# Side-chain swaps in a nanobody against a DUF3892 domain-containing protein

Target, from a DUF3892 domain-containing protein: MMSYQITHIRLSSPATSSEHITHVRLSTGQEQTVADVVKSIDSKCEYFYTTYFESRVTVESVHPVGRPAYIRTKGNSLTRDNLLSLPRF

Starting nanobody (VHH): QVQLVESGGGLVQAGGSLRLSCAASGSTSDIFAMGWYRQAPGKERELVAAILVANGDTYYADSVKGRFTISRDNAKNTVYLQMNSLKPEDTAVYYCAAKDLITLEIYWGQGTQVTVSS

In silico complex, binder last:
């Protein structure tokens, strides 16, 4: 199983939620669109990031009805998404 | 590759204040989080406060919210912990920590003793 670390995010402007993430950069330096990330997650690749001192926080794809798919922190339905705290590029 | 040096610990009466400092040196360009842990005798090390380098967002343990403030100065390699309204339960060795965004490695300081007397 391939596992990828997201280190940086790019958001559409203005951005207030994980739905606005458009691109990611991986620890390898590779850049991917959110669509590519969703496709990879749906194909059972693991994506994760780190925040504060947590080593591995899992990222999930979300497929809302009638709207484009996006990524978010797995299990985060009630609070601001820590994925948004990653550095921008 | 990263060295952390804490200072500012000591003995203080309950209700008093202390300010801890932590200076980071070495290969610091990928450090994205810095913070403070503490360890009281017979207890596990716990995260007290943390700050994200990129945006300045902070985290505080519930036991210190409203009393402790973490900050980072303009040099961006030094973090401070302002500890107000200290209680005997805050007595611990305080450790500075820094985390590398890419390698995920956590670097630790040697610790500074904080003792709060009643």
């Amino acid at each position: 199983m391939m596992s990828y670390q997201i280190t940086h995010i790019r958001l559409s402007s203005p951005a207030t939620s994980s739905e606005h993430i458009t691109h990611v950069r991986l620890s390898t330096g590779q850049e991917q669109t959110v669509a590519d990330v969703v496709k990879s997650i749906d194909s059972k690749c693991e994506y994760f990031y780190t925040t504060y001192f947590e080593s591995r926080v899992t990222v999930e794809s979300v497929h809302p009805v009638g709207r484009p798919a996006y990524i978010r922190t797995k299990g985060n339905s009630l609070t601001r998404d820590n994925l948004l705290s990653l550095p921008r590029f | 590759q990263v060295q952390l040096v804490e200072s500012g610990g000591g003995l203080v009466q309950a209700g008093g204040s202390l300010r801890l400092s932590c200076a980071a040196s070495g290969s610091t360009s990928d450090i994205f989080a810095m913070g403070w842990y503490r360890q009281a005798p017979g207890k596990e090390r716990e995260l007290v406060a943390a700050i994200l380098v990129a945006n300045g967002d902070t985290y505080y343990a519930d036991s210190v919210k409203g009393r402790f403030t973490i900050s980072r100065d303009n040099a961006k390699n030094t973090v401070y912990l302002q500890m107000n309204s200290l209680k005997p339960e805050d007595t611990a060795v305080y450790y500075c920590a820094a985390k590398d965004l890419i390698t995920l490695e956590i670097y630790w300081g040697q610790g500074t003793q904080v003792t709060v007397s009643s």

Residues are numbered sequentially along each chain, without an antibody numbering scheme. All structures and outcomes here come from computation rather than experiment.

The site includes a target loop running from T50 to S55, with the aromatic residues Y52 and F53 at its center. Around it lie the target's strand residues Q5 and T7 and a stretch containing R80, S85, L86 and P87. In the starting nanobody, CDR1 meets the loop, CDR2 lies between Y52, R80 and P87, and CDR3 extends from F53 to the strand. Each mutant is made from, and compared with, the incumbent, the best design up to that point.

## Mutant 1: K99L

The CDR3 swap K99L is expected to reduce affinity. The lysine rests against target F53 and hydrogen-bonds to target T50 and the E54 backbone. Leucine keeps the ring contact, but its hydrocarbon side chain cannot form those bonds, which probably contributes to the loss. The starting design remains the incumbent.

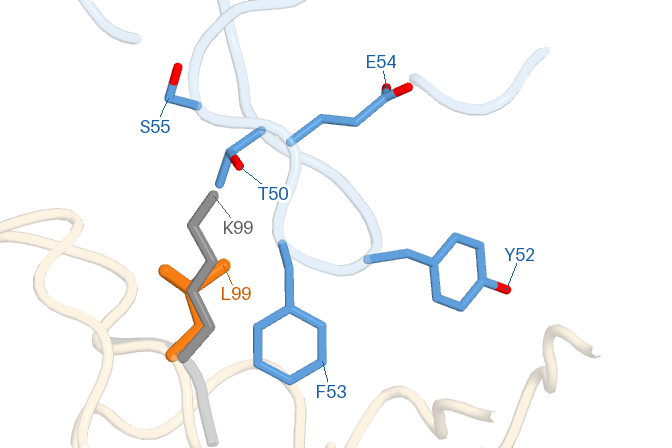
K99L beside target T50, Y52, F53, E54 and S55, with the old side chain gray, the new one orange and target residues blue. Dashes in these pictures mark polar contacts in a single prediction; the text counts only contacts that most of the models share.

## Mutant 2: L52I

With L52I in CDR2, predicted affinity increases. Both isomers lie against target Y52, but isoleucine branches closer to the backbone and may seat the loop differently. Elsewhere, binder D57 gains a hydrogen bond to target S85, and binder K99 trades its bonds to target T50 and E54 for one to S55. This mutant becomes the incumbent.

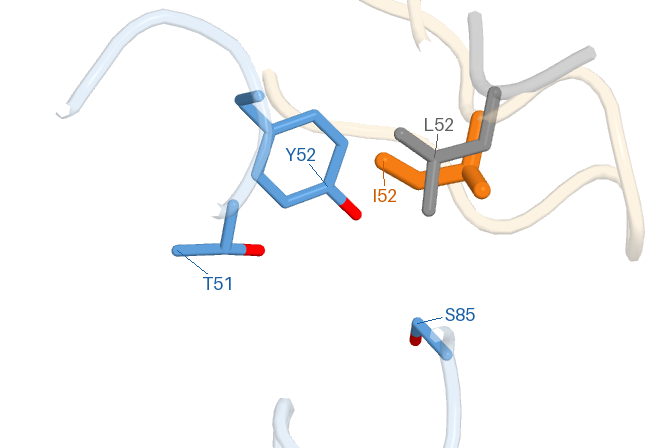
L52I with target T51, Y52 and S85.

## Mutant 3: F32H and A54S

Together, F32H in CDR1 and A54S in CDR2 are expected to enhance affinity. The phenylalanine touches target T50, T51, L86 and P87; histidine concentrates on T50, where its polar ring can hydrogen-bond to the backbone. The alanine only grazes target S85, whereas serine settles against P87. Binder K99 also gains a bond to the target's F53 backbone. Neither swap can claim the credit alone, and both are carried forward.

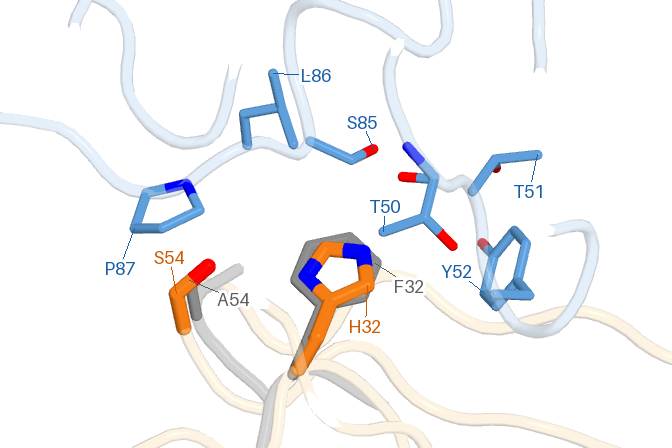
F32H and A54S with target T50, T51, Y52, S85, L86 and P87.

## Mutant 4: A98P

A98P, at the base of CDR3, is expected to hurt badly, and the complex can no longer be modelled reliably. The alanine hardly reaches target F53, so there is little direct contact to lose. Proline removes a backbone NH and restricts the chain, possibly distorting CDR3.

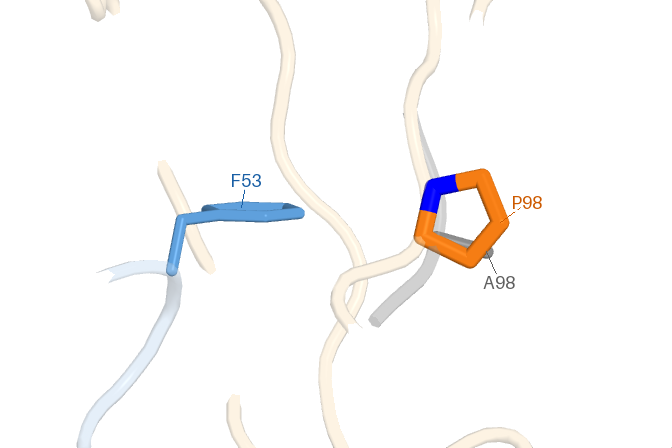
A98P laid onto the earlier design's pose, near target F53.

## Mutant 5: Y59K

The CDR2 swap Y59K is expected to help. Lysine lies against target Y52 as the tyrosine did, presumably through its methylene groups. Binder H32 now reaches target L86, and binder S54 hydrogen-bonds to the target's S85 backbone, although K99 loses its bond to the F53 backbone. The benefit may therefore be indirect. K59 joins the incumbent.

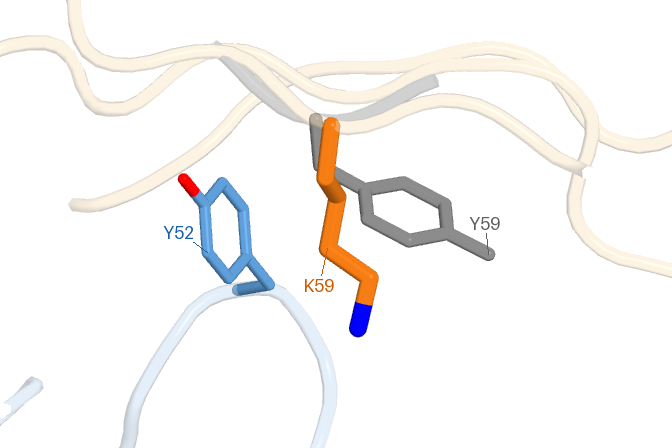
Y59K beside target Y52.

## Mutant 6: D57N

Predicted affinity is essentially unchanged by D57N in CDR2. The aspartate forms a salt bridge with target R80, while the neutral asparagine merely brushes target Y52 and S85. The bridge apparently adds little by itself, and the incumbent keeps D57.

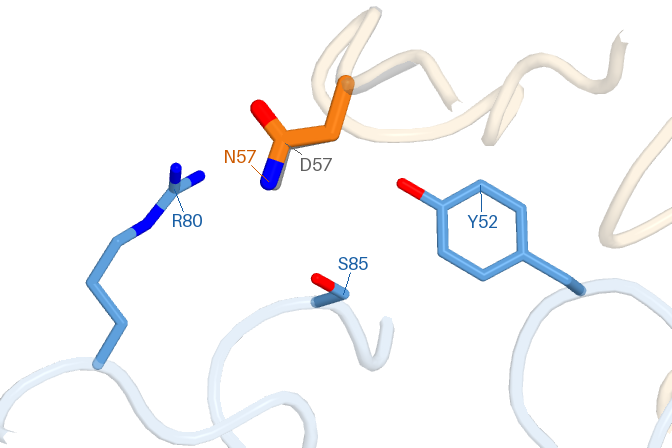
D57N with target Y52, R80 and S85.

## Mutant 7: K99L

In the present incumbent, K99L is expected to reduce affinity sharply. Lysine here lies along target F53 and S55 and hydrogen-bonds to the serine. Leucine retains only F53, and the nanobody adopts a different pose, suggesting that lysine helps fix its orientation.

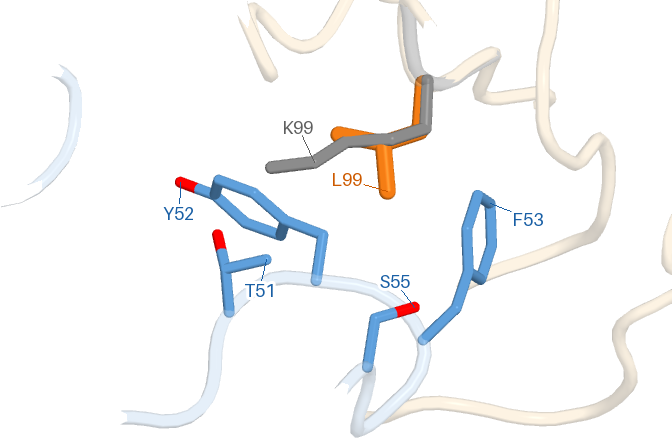
K99L with target T51, Y52, F53 and S55, the old binder laid onto the new pose.

## Mutant 8: A97G

A97G in CDR3 leaves predicted affinity about the same. Removing the methyl group turns a direct contact with target F53 into a glancing one. Other binder side chains surround that ring and may make the methyl dispensable. The incumbent retains alanine.

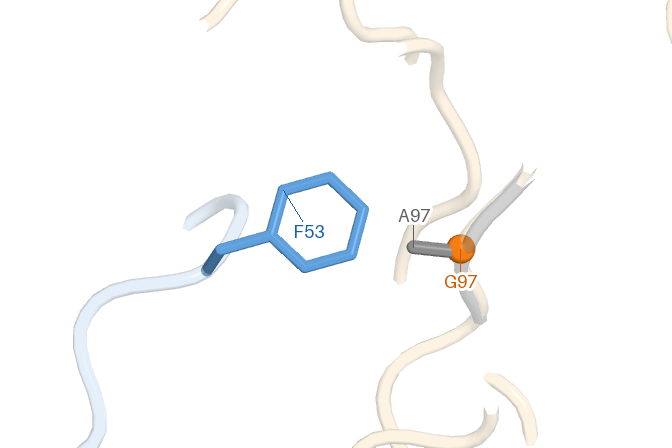
A97G beside target F53.

## Mutant 9: A33F and L104S

Predicted affinity decreases steeply when A33F in CDR1 is combined with L104S in CDR3, and no dependable binding mode emerges. The first swap adds bulk where alanine meets target Y52; the second removes a nonpolar side chain lying across target Q5 and T50. Either could be responsible.

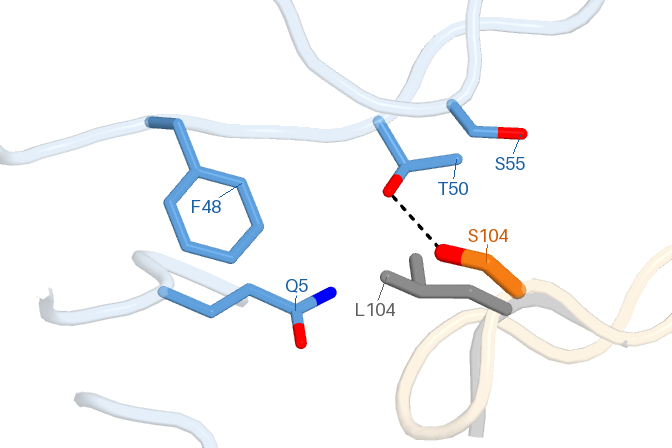
L104S with target Q5, F48, T50 and S55.

## Mutant 10: I102N

I102N in CDR3 is expected to hurt. Isoleucine sits against target T7, whereas asparagine only skims target Q5, T7 and S27. Although these neighbors are polar, nonpolar contact with the threonine seems more useful than an amide that finds no hydrogen-bond partner among them.

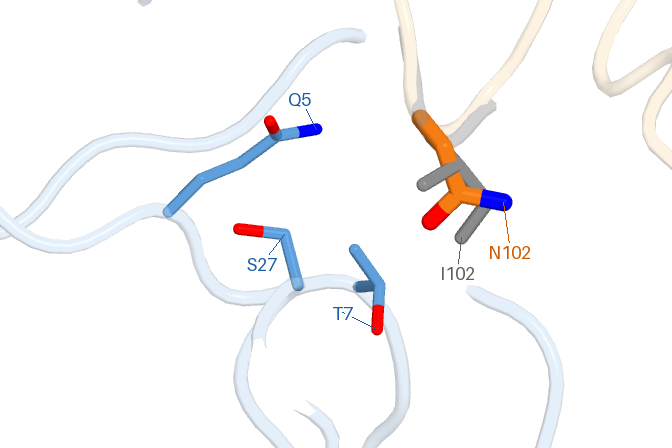
I102N with target Q5, T7 and S27.

## Mutant 11: A33F

On its own, A33F is expected to reduce affinity greatly. Alanine touches target Y52, and phenylalanine spreads over T50 and T51 as well. However, binder H32 loses its hold on T50, and the hydrogen bond from binder K99 shifts from target S55 to T50. The ring probably crowds out its neighbors. This swap could account for much of mutant 9's loss, leaving the effect of L104S unknown.

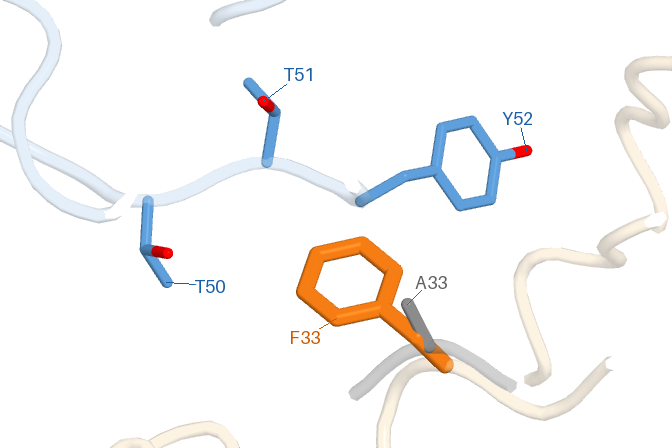
A33F with target T50, T51 and Y52.

## Mutant 12: G35D

With G35D, at the end of CDR1, predicted affinity decreases markedly and the nanobody's placement becomes uncertain. The glycine lies just within reach of target F53. Aspartate would likely force both bulk and charge into the nonpolar space around that ring.

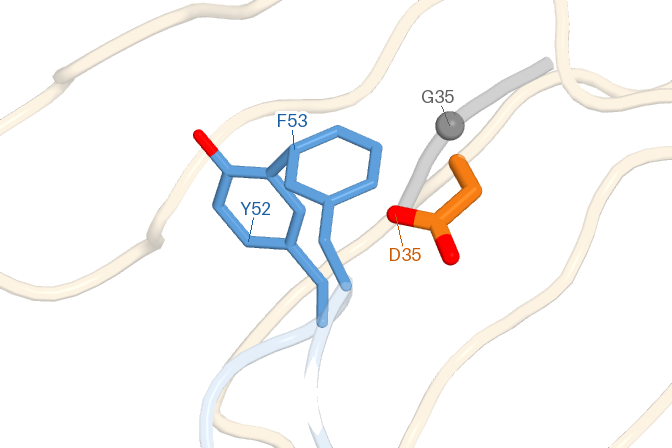
G35D near target Y52 and F53.

## Mutant 13: I52Q and K99L

The pair I52Q and K99L is expected to hurt severely. Isoleucine contacts target Y52 and S85; glutamine stays against Y52 and hydrogen-bonds to its backbone and to target T51 and S85. Leucine at binder position 99 touches target T50 and F53 but loses the bond to S55. Since K99L alone already carries a large predicted cost, glutamine cannot be judged, except that its new bonds do not rescue the mutant.

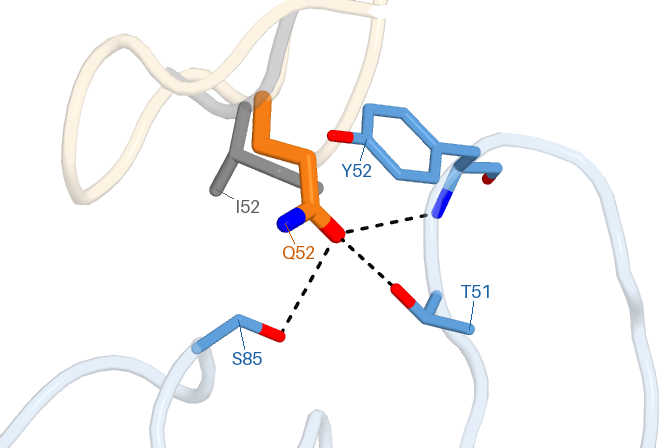
I52Q with target T51, Y52 and S85.

## Mutant 14: K99Q

Predicted affinity decreases with K99Q. Like lysine, glutamine contacts target F53 and hydrogen-bonds to S55, and it adds bonds to T50 and the F53 backbone. Yet binder D57 loses its salt bridge to target R80, and binder T58 its backbone bond to target Y52. The shorter, neutral side chain may win its local bonds at the expense of CDR2's fit.

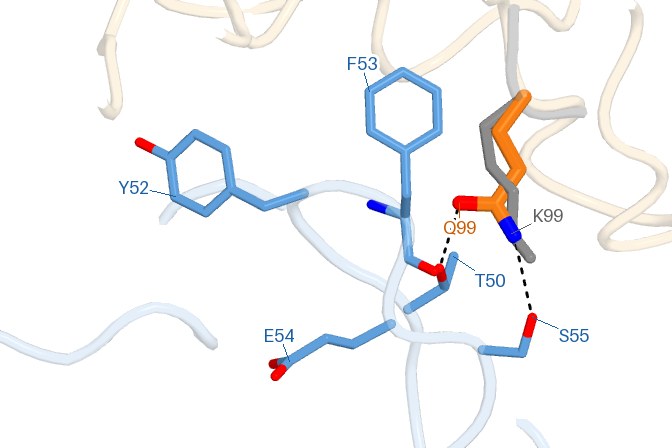
K99Q with target T50, Y52, F53, E54 and S55.

## Mutant 15: L101S

L101S in CDR3 is expected to reduce affinity drastically, and the modelled arrangement becomes unreliable. The leucine spans target T7 and P87 while its backbone hydrogen-bonds to target Q5. Serine is probably too small and polar to bridge these parts of the site.

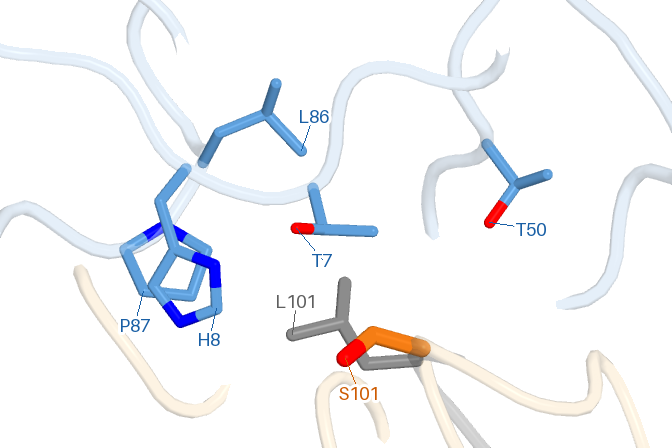
L101S with target T7, H8, T50, L86 and P87.

## Mutant 16: K99N

K99N is expected to hurt. Asparagine keeps contact with target F53, but hydrogen-bonds to the target's Y52 backbone instead of S55. Binder D57 separates from target R80, and binder I106 from F53. Taken with leucine and glutamine, this suggests that lysine's length, charge or both matter beyond simple polarity.

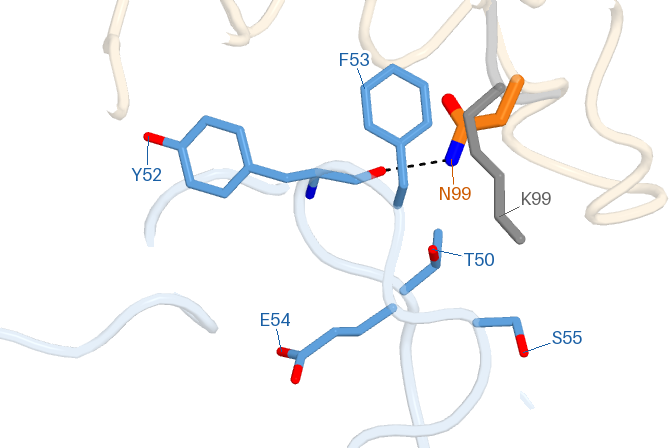
K99N with target T50, Y52, F53, E54 and S55.

## Mutant 17: D30S and D57N

When D30S in CDR1 accompanies D57N, predicted affinity decreases greatly. Neither residue at binder position 30 makes lasting contact with the target, and N57 again gives up target R80. Binder H32 loses target T50 and L86, while binder K59 gains a salt bridge to target E54. Because D57N alone changes little, suspicion falls on D30S or the combination. D30 may support the shape of CDR1, though the contacts do not establish this.

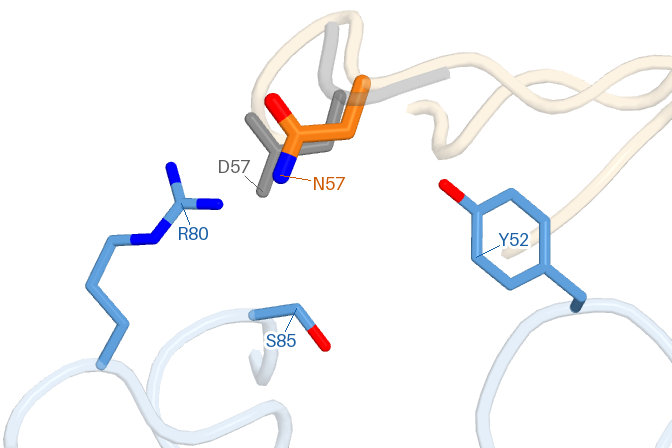
D57N with target Y52, R80 and S85.

## Mutant 18: L101T

L101T is expected to hurt heavily and yields no trustworthy model of the complex. Threonine offers a methyl group that serine lacks, but it too is shorter and more polar than leucine. Covering target T7 and P87 appears to require a larger nonpolar side chain.

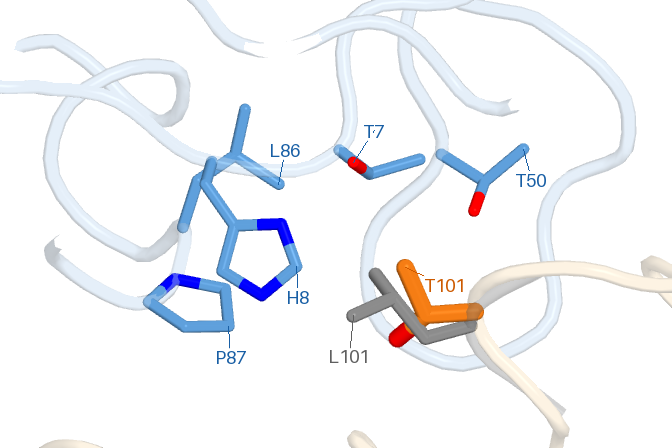
L101T with target T7, H8, T50, L86 and P87.

## Mutant 19: S54A and D57N

Combining S54A and D57N in CDR2 makes little difference to predicted affinity. Alanine keeps the serine's contact with target P87 but loses its hydrogen bond to the S85 backbone. Asparagine exchanges the R80 salt bridge for a hydrogen bond to target S85, which may compensate. The incumbent stands.

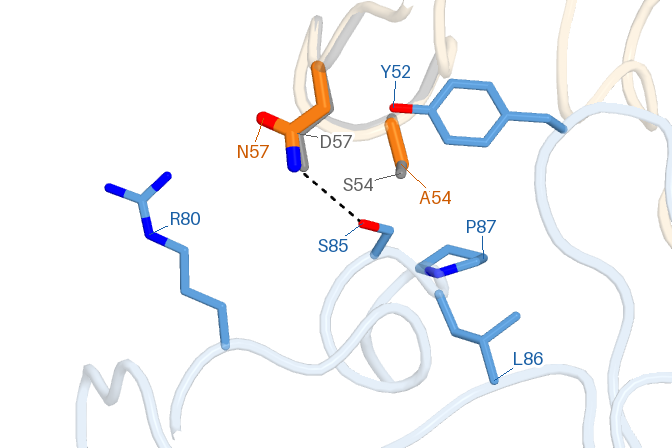
S54A and D57N with target Y52, R80, S85, L86 and P87.

## The resulting design

The best design overall is mutant 5, which carries F32H, L52I, A54S and Y59K. Its interface is modelled with confidence, and its predicted affinity is far higher than that of the starting nanobody.

Final sequence: QVQLVESGGGLVQAGGSLRLSCAASGSTSDIHAMGWYRQAPGKERELVAAIIVSNGDTKYADSVKGRFTISRDNAKNTVYLQMNSLKPEDTAVYYCAAKDLITLEIYWGQGTQVTVSS

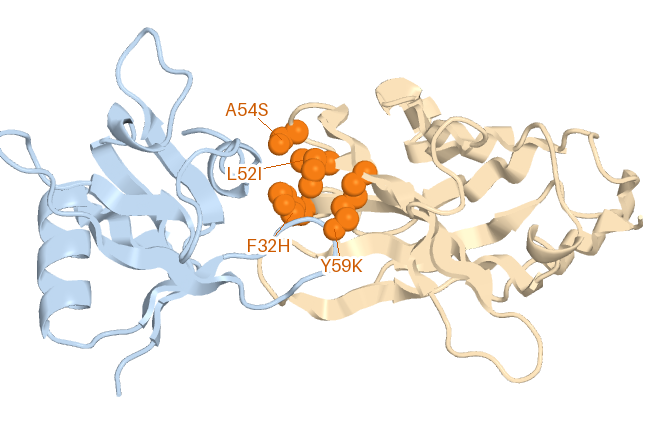
The whole final complex, with the target pale blue, the binder pale orange and side chains that differ from the start as orange spheres.

## What this target wants from a binder

The predictions favor a close, largely nonpolar fit around the target's Y52 and F53. Binder A33, A50, I52 and K59 meet the tyrosine, while Y37, L47, A50, A97, K99 and I106 enclose the phenylalanine. Binder positions 33 and 35 appear best kept small and uncharged. At position 52 isoleucine is preferred to leucine, and at 59 lysine to tyrosine.

Along the target's strand, the predictions favor substantial aliphatic side chains: binder L101 between T7 and P87, and I102 against T7. Polar contacts seem to count when they suit the overall fit. Lysine at binder position 99, reaching past target F53 to S55, outperforms leucine, glutamine and asparagine. Binder H32 and S54, bonded to the target backbone at T50 and S85, are favored as a pair, whereas the salt bridge to target R80 appears optional.

The swaps to avoid, on these predictions, are those that put bulk at binder position 33, an acid at 35, proline at 98, a shorter neutral residue at 99, or a small polar residue at 101 or 102. D30S together with D57N is also disfavored.